User: The target is the protein GrpE from Actinomycetota, a nucleotide exchange factor for the chaperone DnaK.

Its sequence is: MSDESSEQPLESQDDSVLSTPSLDDVVPDDASELIEHDIHALLAERDQFKDIALRLQADFENYKKRVNTQLSDETNRATGRLVEAMLPVLDACEAAYTHGVEGVEPIWSALIATLEKQGLVALDLLDKPFDPANAEAVVHEEGDGGESVVVEVLRTGYEWKGRVLRAAMVKVKG

The starting design, a 69-residue minibinder, is: GKKLTKEVLEIAKEYAKAMKELKKIAKNSKVRKKLKKAFKKFLKAVEKAKFDDEDYDKILEILDDLAKN

Structure prediction before any mutation:
């Protein structure tokens, strides 16, 4: 008993043969053109569906990227508001340390280390050109006509996860 | 979500530890007053953040207990 099912030659494609006349009938030249146009139309339709599918996939990937960026930004802003509320304590610790209060440095260091691990960066602006993106000049000292330079940091500025959380307050010379 | 909650919990625990130790040092009423003000600002910021996580309530409880002590 042969397992080989008959293979249908291609043209109109399915074994239903679309209920068309058998191929044993003579096919005129204009009927051959109609079959060729049908195949061409099917190929064009396949290409149209392929293009649509590729476009939909690209749109979905762009959407996913946009959503992930928005979620990351919202997360960073939410934690940034929390960290911003902690800055007065950091300022108090820094002031107490400068005035020689015993016991502050280990506490301050532990808090800073934890915040730095999560994305806090204290701005290091002393002796650098003044930049209004990360500092506010609240005292000006007249210079020799050169560039404005930060000569004193009056209040430490901070970045949180790559964005300025609080501008420094500085004295500039220039 | 879960990464955000971990970060906030770690920050809140370290902040609570720091504030407890600073209270031991700051017997002066002026310094304690500044620390109380800073803590109240921090607690308000945590409440405003409205993290959508069951651990958020745990974070608030930790901070509220600190405010009492």
């Amino acid at each position: 008993m042969s397992d080989e099912s008959s293979e249908q030659p291609l043209e109109s494609q399915d074994d239903s043969v679309l209920s068309t006349p058998s191929l044993d009938d003579v096919v005129p030249d204009d009927a051959s053109e109609l079959i060729e146009h049908d195949i061409h139309a099917l190929l064009a339709e396949r290409d149209q569906f392929k293009d649509i599918a590729l476009r939909l996939q690209a749109d979905f990937e762009n959407y996913k990227k946009r959503v992930n960026t928005q979620l990351s930004d919202e997360t960073n802003r939410a934690t940034g508001r929390l960290v911003e509320a902690m800055l007065p304590v950091l300022d108090a610790c820094e002031a107490a340390y400068t005035h020689g209060v015993e016991g502050v440095e280990p506490i301050w260091s532990a808090l800073i280390a934890t915040l730095e691990k999560q994305g806090l960066v204290a701005l290091d602006l002393l002796d650098k050109p003044f930049d209004p993106a990360n500092a506010e000049a609240v005292v000006h000292e007249e210079g020799d006509g050169g560039e404005s330079v930060v000569v004193e940091v009056l209040r430490t500025g901070y970045e949180w996860k790559g964005r300025v959380l609080r501008a420094a307050m500085v004295k500039v010379k220039g | 979500g879960k990464k955000l909650t971990k970060e906030v919990l770690e920050i809140a625990k370290e902040y609570a530890k720091a504030m407890k130790e600073l209270k031991k040092i700051a017997k002066n009423s002026k310094v304690r007053k500044k620390l109380k003000k800073a803590f109240k600002k921090f607690l308000k910021a945590v409440e405003k953040a409205k993290f959508d996580d069951e651990d958020y309530d745990k974070i608030l409880e930790i901070l509220d207990d600190l405010a009492k002590n």

What is the site like?

Reply: It is a mostly helical surface running from target T75 to Q118, joined by W160 and K161, with both nonpolar and polar side chains. All structures and effects on binding here are computed by a model, and none is measured.

User: The first candidate combines E14R and I25N in the binder's helix 1 with A38K in helix 2. How does it do?

Reply: The starting design cannot be placed reliably on the target, so the old residues have no known partners. The edits bring a predicted loss. Placement remains uncertain, and no single edit can be blamed.

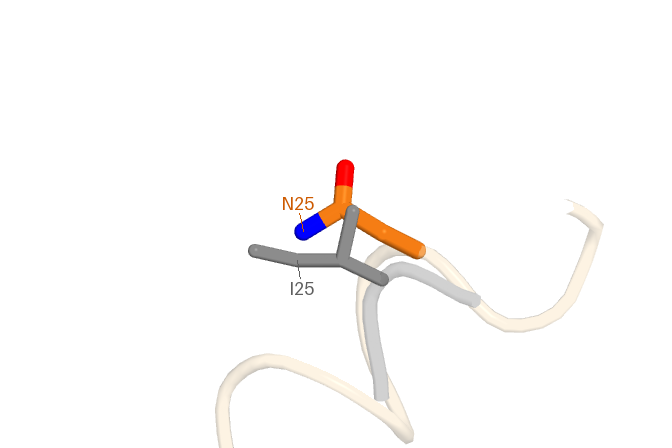
The I25N edit, with the old binder overlaid on the new pose and no target residue near enough to draw; close-ups show old side chains in gray, new ones in orange and target residues in blue. Dashes in these pictures mark polar contacts in a single prediction; a bond that most other predictions lack is treated as absent in the text.

User: What about I11Y, Y15W and I25S, all in helix 1?

Reply: With no starting contacts to go on, the comparison shows only that predicted affinity decreases. Two side chains become bulkier and one becomes small and polar, but no dependable pose emerges to show which change matters.

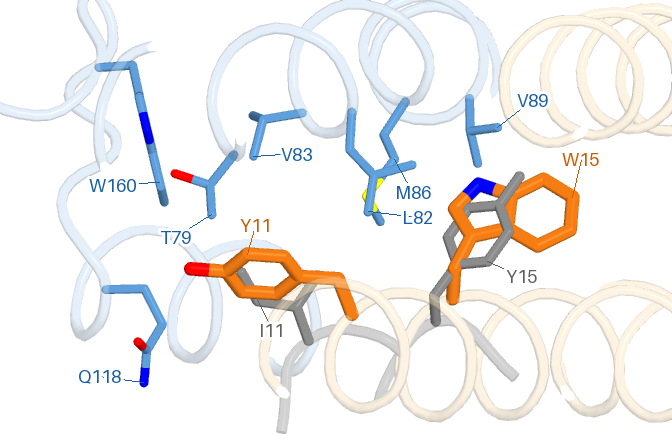
Binder edits I11Y and Y15W, with target T79, L82, V83, M86, V89, Q118 and W160.

User: And L22F alone, in the same helix?

Reply: The leucine has no established partner in the starting design. Exchanging it for a larger aromatic ring is predicted to be damaging. The binder's position stays unresolved, so contacts cannot explain why.

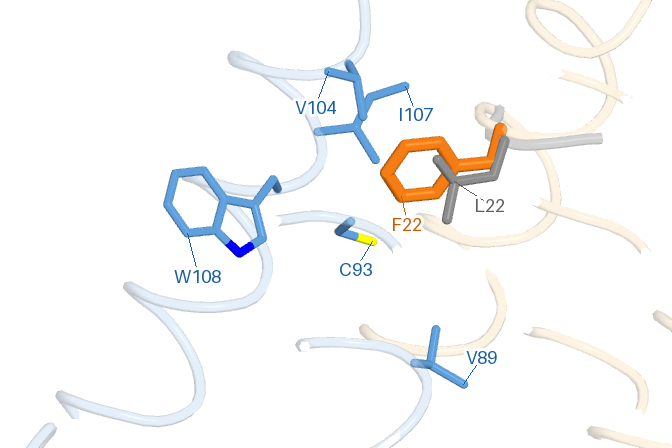
Binder edit L22F, with target V89, C93, V104, I107 and W108.

User: What does F51I do, in a binder loop?

Reply: What the phenylalanine touches is unknown, and replacing it is expected to reduce affinity. Isoleucine keeps the position hydrophobic while changing its shape, but this candidate also lacks a trustworthy pose.

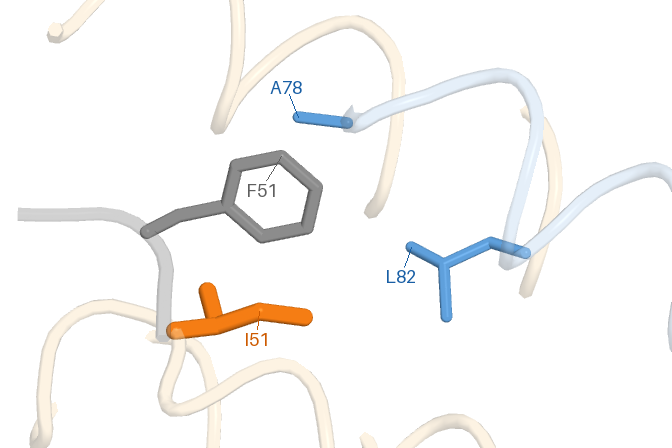
Binder edit F51I, with target A78 and L82.

User: How does Y15H in helix 1 fare?

Reply: The tyrosine has no assignable contacts in the running best, which is still the start. Predicted affinity decreases. Histidine offers a smaller, more polar ring, though where it would meet the target is unclear.

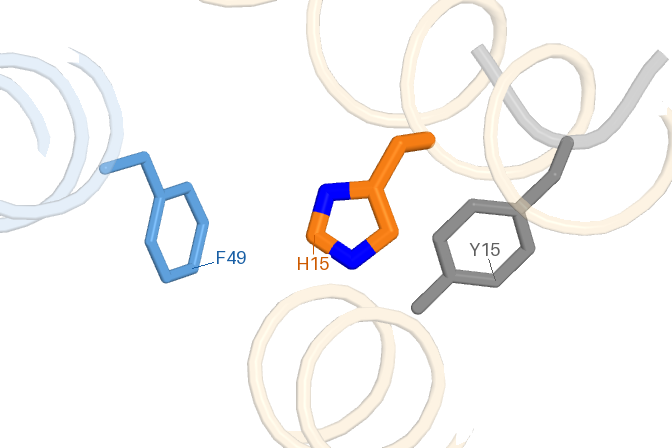
Binder edit Y15H, with target F49 and the old binder overlaid on the new pose.

User: And E10H, also in helix 1?

Reply: The glutamate's partners are likewise undefined, and the edit gives a predicted loss. It removes a negative charge, but without a settled pose I cannot tie that to an interaction.

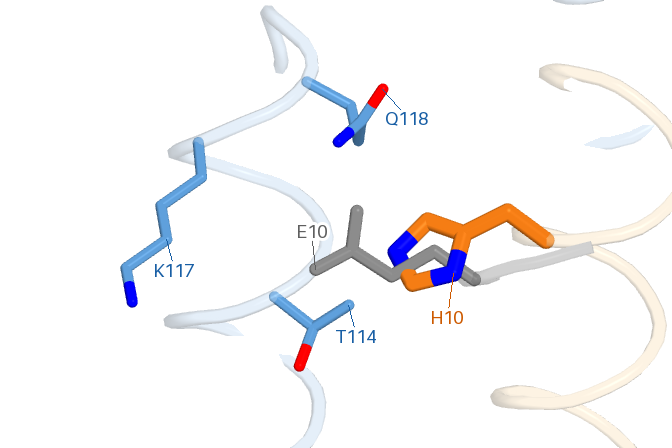
Binder edit E10H, with target T114, K117 and Q118.

User: Back at binder position 15, what happens with Y15D?

Reply: This replaces the same unplaced tyrosine and is predicted to be damaging. No reliable pose results. Since histidine and aspartate each lose on their own, the position may prefer tyrosine's larger, less polar surface.

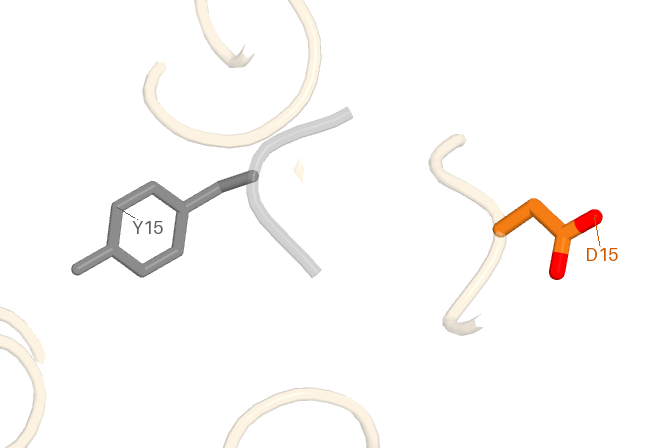
Binder edit Y15D, with the old binder overlaid on the new pose and no target residue within drawing range.

User: The next candidate has L4K and I11V in helix 1, plus F42Y in helix 2. What is the result?

Reply: None of the old residues has a defined contact, and together the edits are expected to reduce affinity. Each trims a hydrophobic side chain or adds polarity, but the pose is too uncertain to confirm that as the cause.

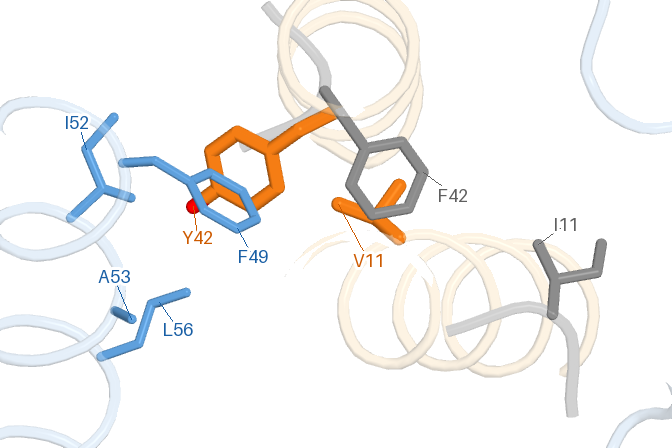
Binder edits I11V and F42Y, with target F49, I52, A53 and L56 and the old binder overlaid on the new pose.

User: What about V31H in helix 2?

Reply: The valine has no identifiable partner in the starting design. The edit yields a predicted gain, and this candidate becomes the running best. The binder can now be placed, yet its H31 makes no consistent contact with the target. The effect may be indirect, perhaps through how the binder's helices sit together.

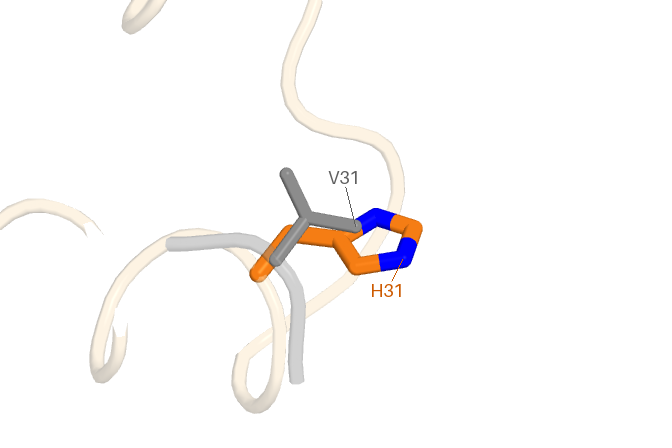
Binder edit V31H, with no target residue close enough to show.

User: With H31 carried forward, what does the loop edit A49I do?

Reply: The alanine makes no lasting contact with the target. With isoleucine, the modelled interface improves greatly, and the edit joins the running best. Binder I49 rests against target A78 and L82, so the larger branched side chain probably reaches a nonpolar patch that a methyl group cannot. Elsewhere, binder Y15 replaces binder A18 against target L111, suggesting that helix 1 also shifts.

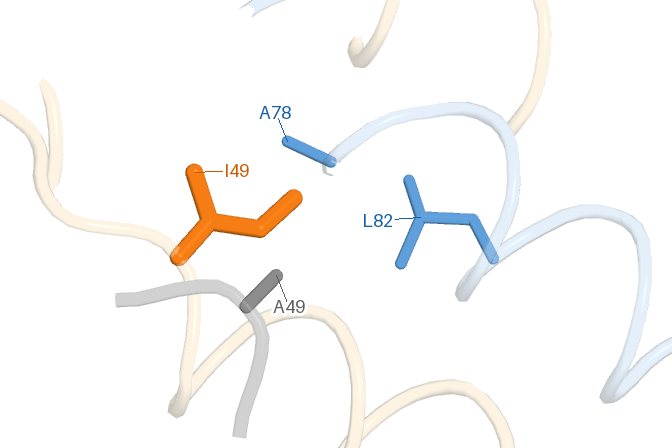
Binder edit A49I, with target A78 and L82.

User: How about I11L, E14A and E21R together in helix 1?

Reply: Beforehand, binder I11 touches target M86, L115, Q118 and W160. Binder E14 lies against target A110, L111 and T114, and binder E21 against target I107. Predicted affinity increases, and all three edits enter the running best.

Binder L11 now meets target T79, V83, M86 and Q118. Binder A14 keeps only target T114, while binder R21 stays on target I107. Binder E10 takes over from E7 in packing against target Q118, and binder A18 takes target L111 back from Y15. Leucine may fit its hollow better, and alanine removes a charge from a largely nonpolar patch, but no edit can be credited separately.

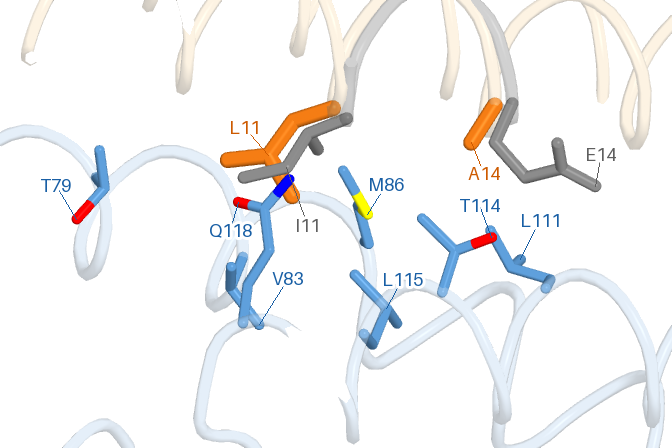
Binder edits I11L and E14A, with target T79, V83, M86, L111, T114, L115 and Q118.

User: What happens with F42L in helix 2?

Reply: Binder F42 sits against target L82 and M86. The modelled interface deteriorates sharply, and the edit is dropped. The binder no longer has a dependable pose. Leucine is hydrophobic too, so the ring's size and flat shape probably matter here.

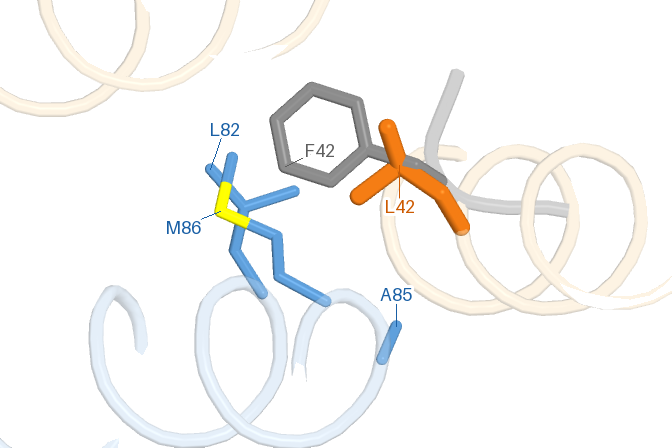
Binder edit F42L, with target L82, A85 and M86.

User: And V8M, K34M and K68D, one in each binder helix?

Reply: Binder V8 touches target L82, while neither lysine engages the target consistently. The combination is predicted to be tolerated, with about the same modelled affinity, so the running best stands.

Binder M8 reaches target T79 as well as L82, binder M34 meets target A92, and binder D68 finds no steady partner. Binder E7 gains packing against target T79 and Q118, and binder L11 trades target M86 for W160. Meanwhile, binder L4 leaves target T75 and binder E10 stops packing against target Q118. The gains and losses may simply cancel.

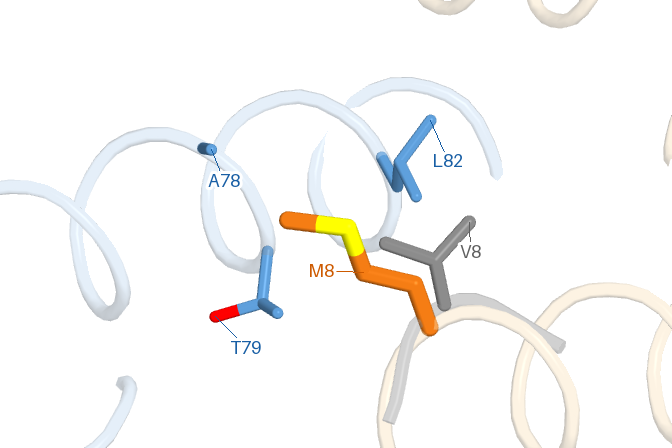
Binder edit V8M, with target A78, T79 and L82.

User: What does L11E do in helix 1?

Reply: Binder L11 nestles among target T79, V83, M86 and Q118. The edit causes a large predicted loss and is not kept. Placement becomes unreliable, probably because burying a carboxylate beside valine and methionine strips away its water without supplying an opposite charge.

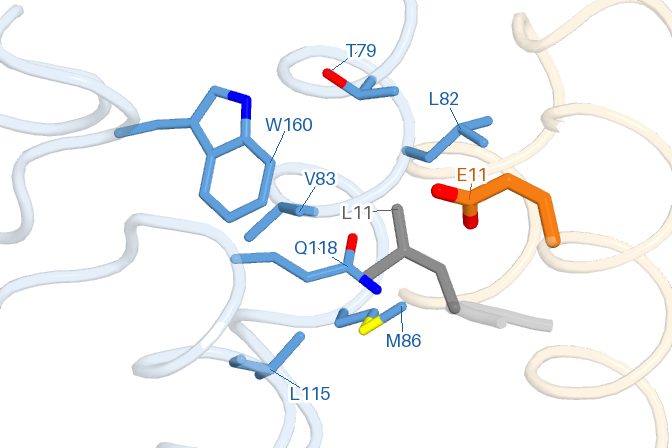
Binder edit L11E overlaid on the earlier design's pose, with target T79, L82, V83, M86, L115, Q118 and W160.

User: How does a candidate with K2M and V8M in helix 1 and F42L in helix 2 fare?

Reply: Binder K2 has no regular partner, V8 touches target L82, and F42 covers target L82 and M86. These edits are expected to reduce affinity greatly, leaving the running best unchanged. No trustworthy pose remains. F42L is the likeliest cause, since it produces a large predicted loss alone, whereas V8M appears in a tolerated combination.

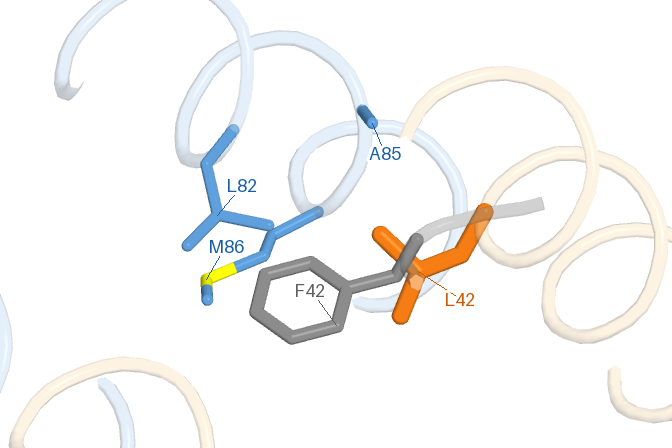
Binder edit F42L in this candidate, with target L82, A85 and M86.

User: Which design is best overall?

Reply: It is the one carrying I11L, E14A, E21R, V31H and A49I. Its interface is modelled with confidence and represents a large predicted gain over the start.

Its sequence is: GKKLTKEVLELAKAYAKAMKRLKKIAKNSKHRKKLKKAFKKFLKAVEKIKFDDEDYDKILEILDDLAKN

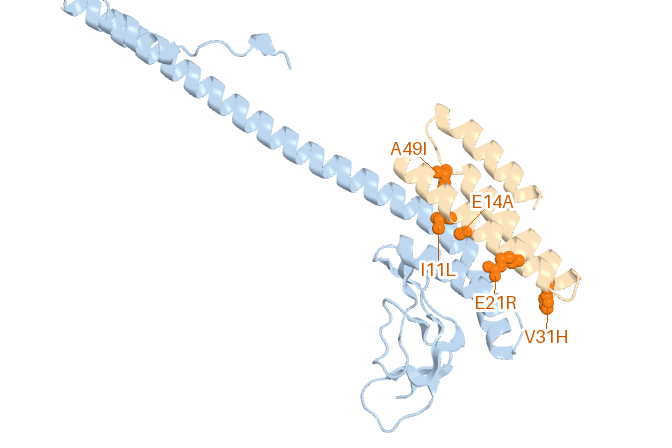
The whole final complex, with the target in pale blue, the binder in pale orange and side chains that differ from the start as orange spheres.

User: So what does this target want from a binder?

Reply: The predictions favor a broad hydrophobic face, especially around target L82 and M86. Single edits give the clearest support to three binder positions: a nonpolar side chain such as leucine at 11, phenylalanine at 42, and one with isoleucine's reach at 49. Binder V8 and V46 add packing against target L82.

Helix 1 extends that face. Binder Y15 lies on target M86 and V89, binder M19 on target V89, and the small binder residues A14 and A18 on target T114 and L111 respectively. Binder R21, L22 and I25 gather around target I107. At the polar edge, binder E7 forms a salt bridge with target K161, and binder E10 hydrogen-bonds to target Q118. These contacts appear in the final model, but their individual worth there is untested. Histidine at binder position 31 is also favored, for reasons the contacts do not reveal.

The predictions argue against a negative charge at binder position 11, shrinking the ring at 42 to leucine and, on weaker structural evidence, smaller polar residues at 15. They also suggest that extra hydrophobic contacts bring little when existing ones are lost in exchange.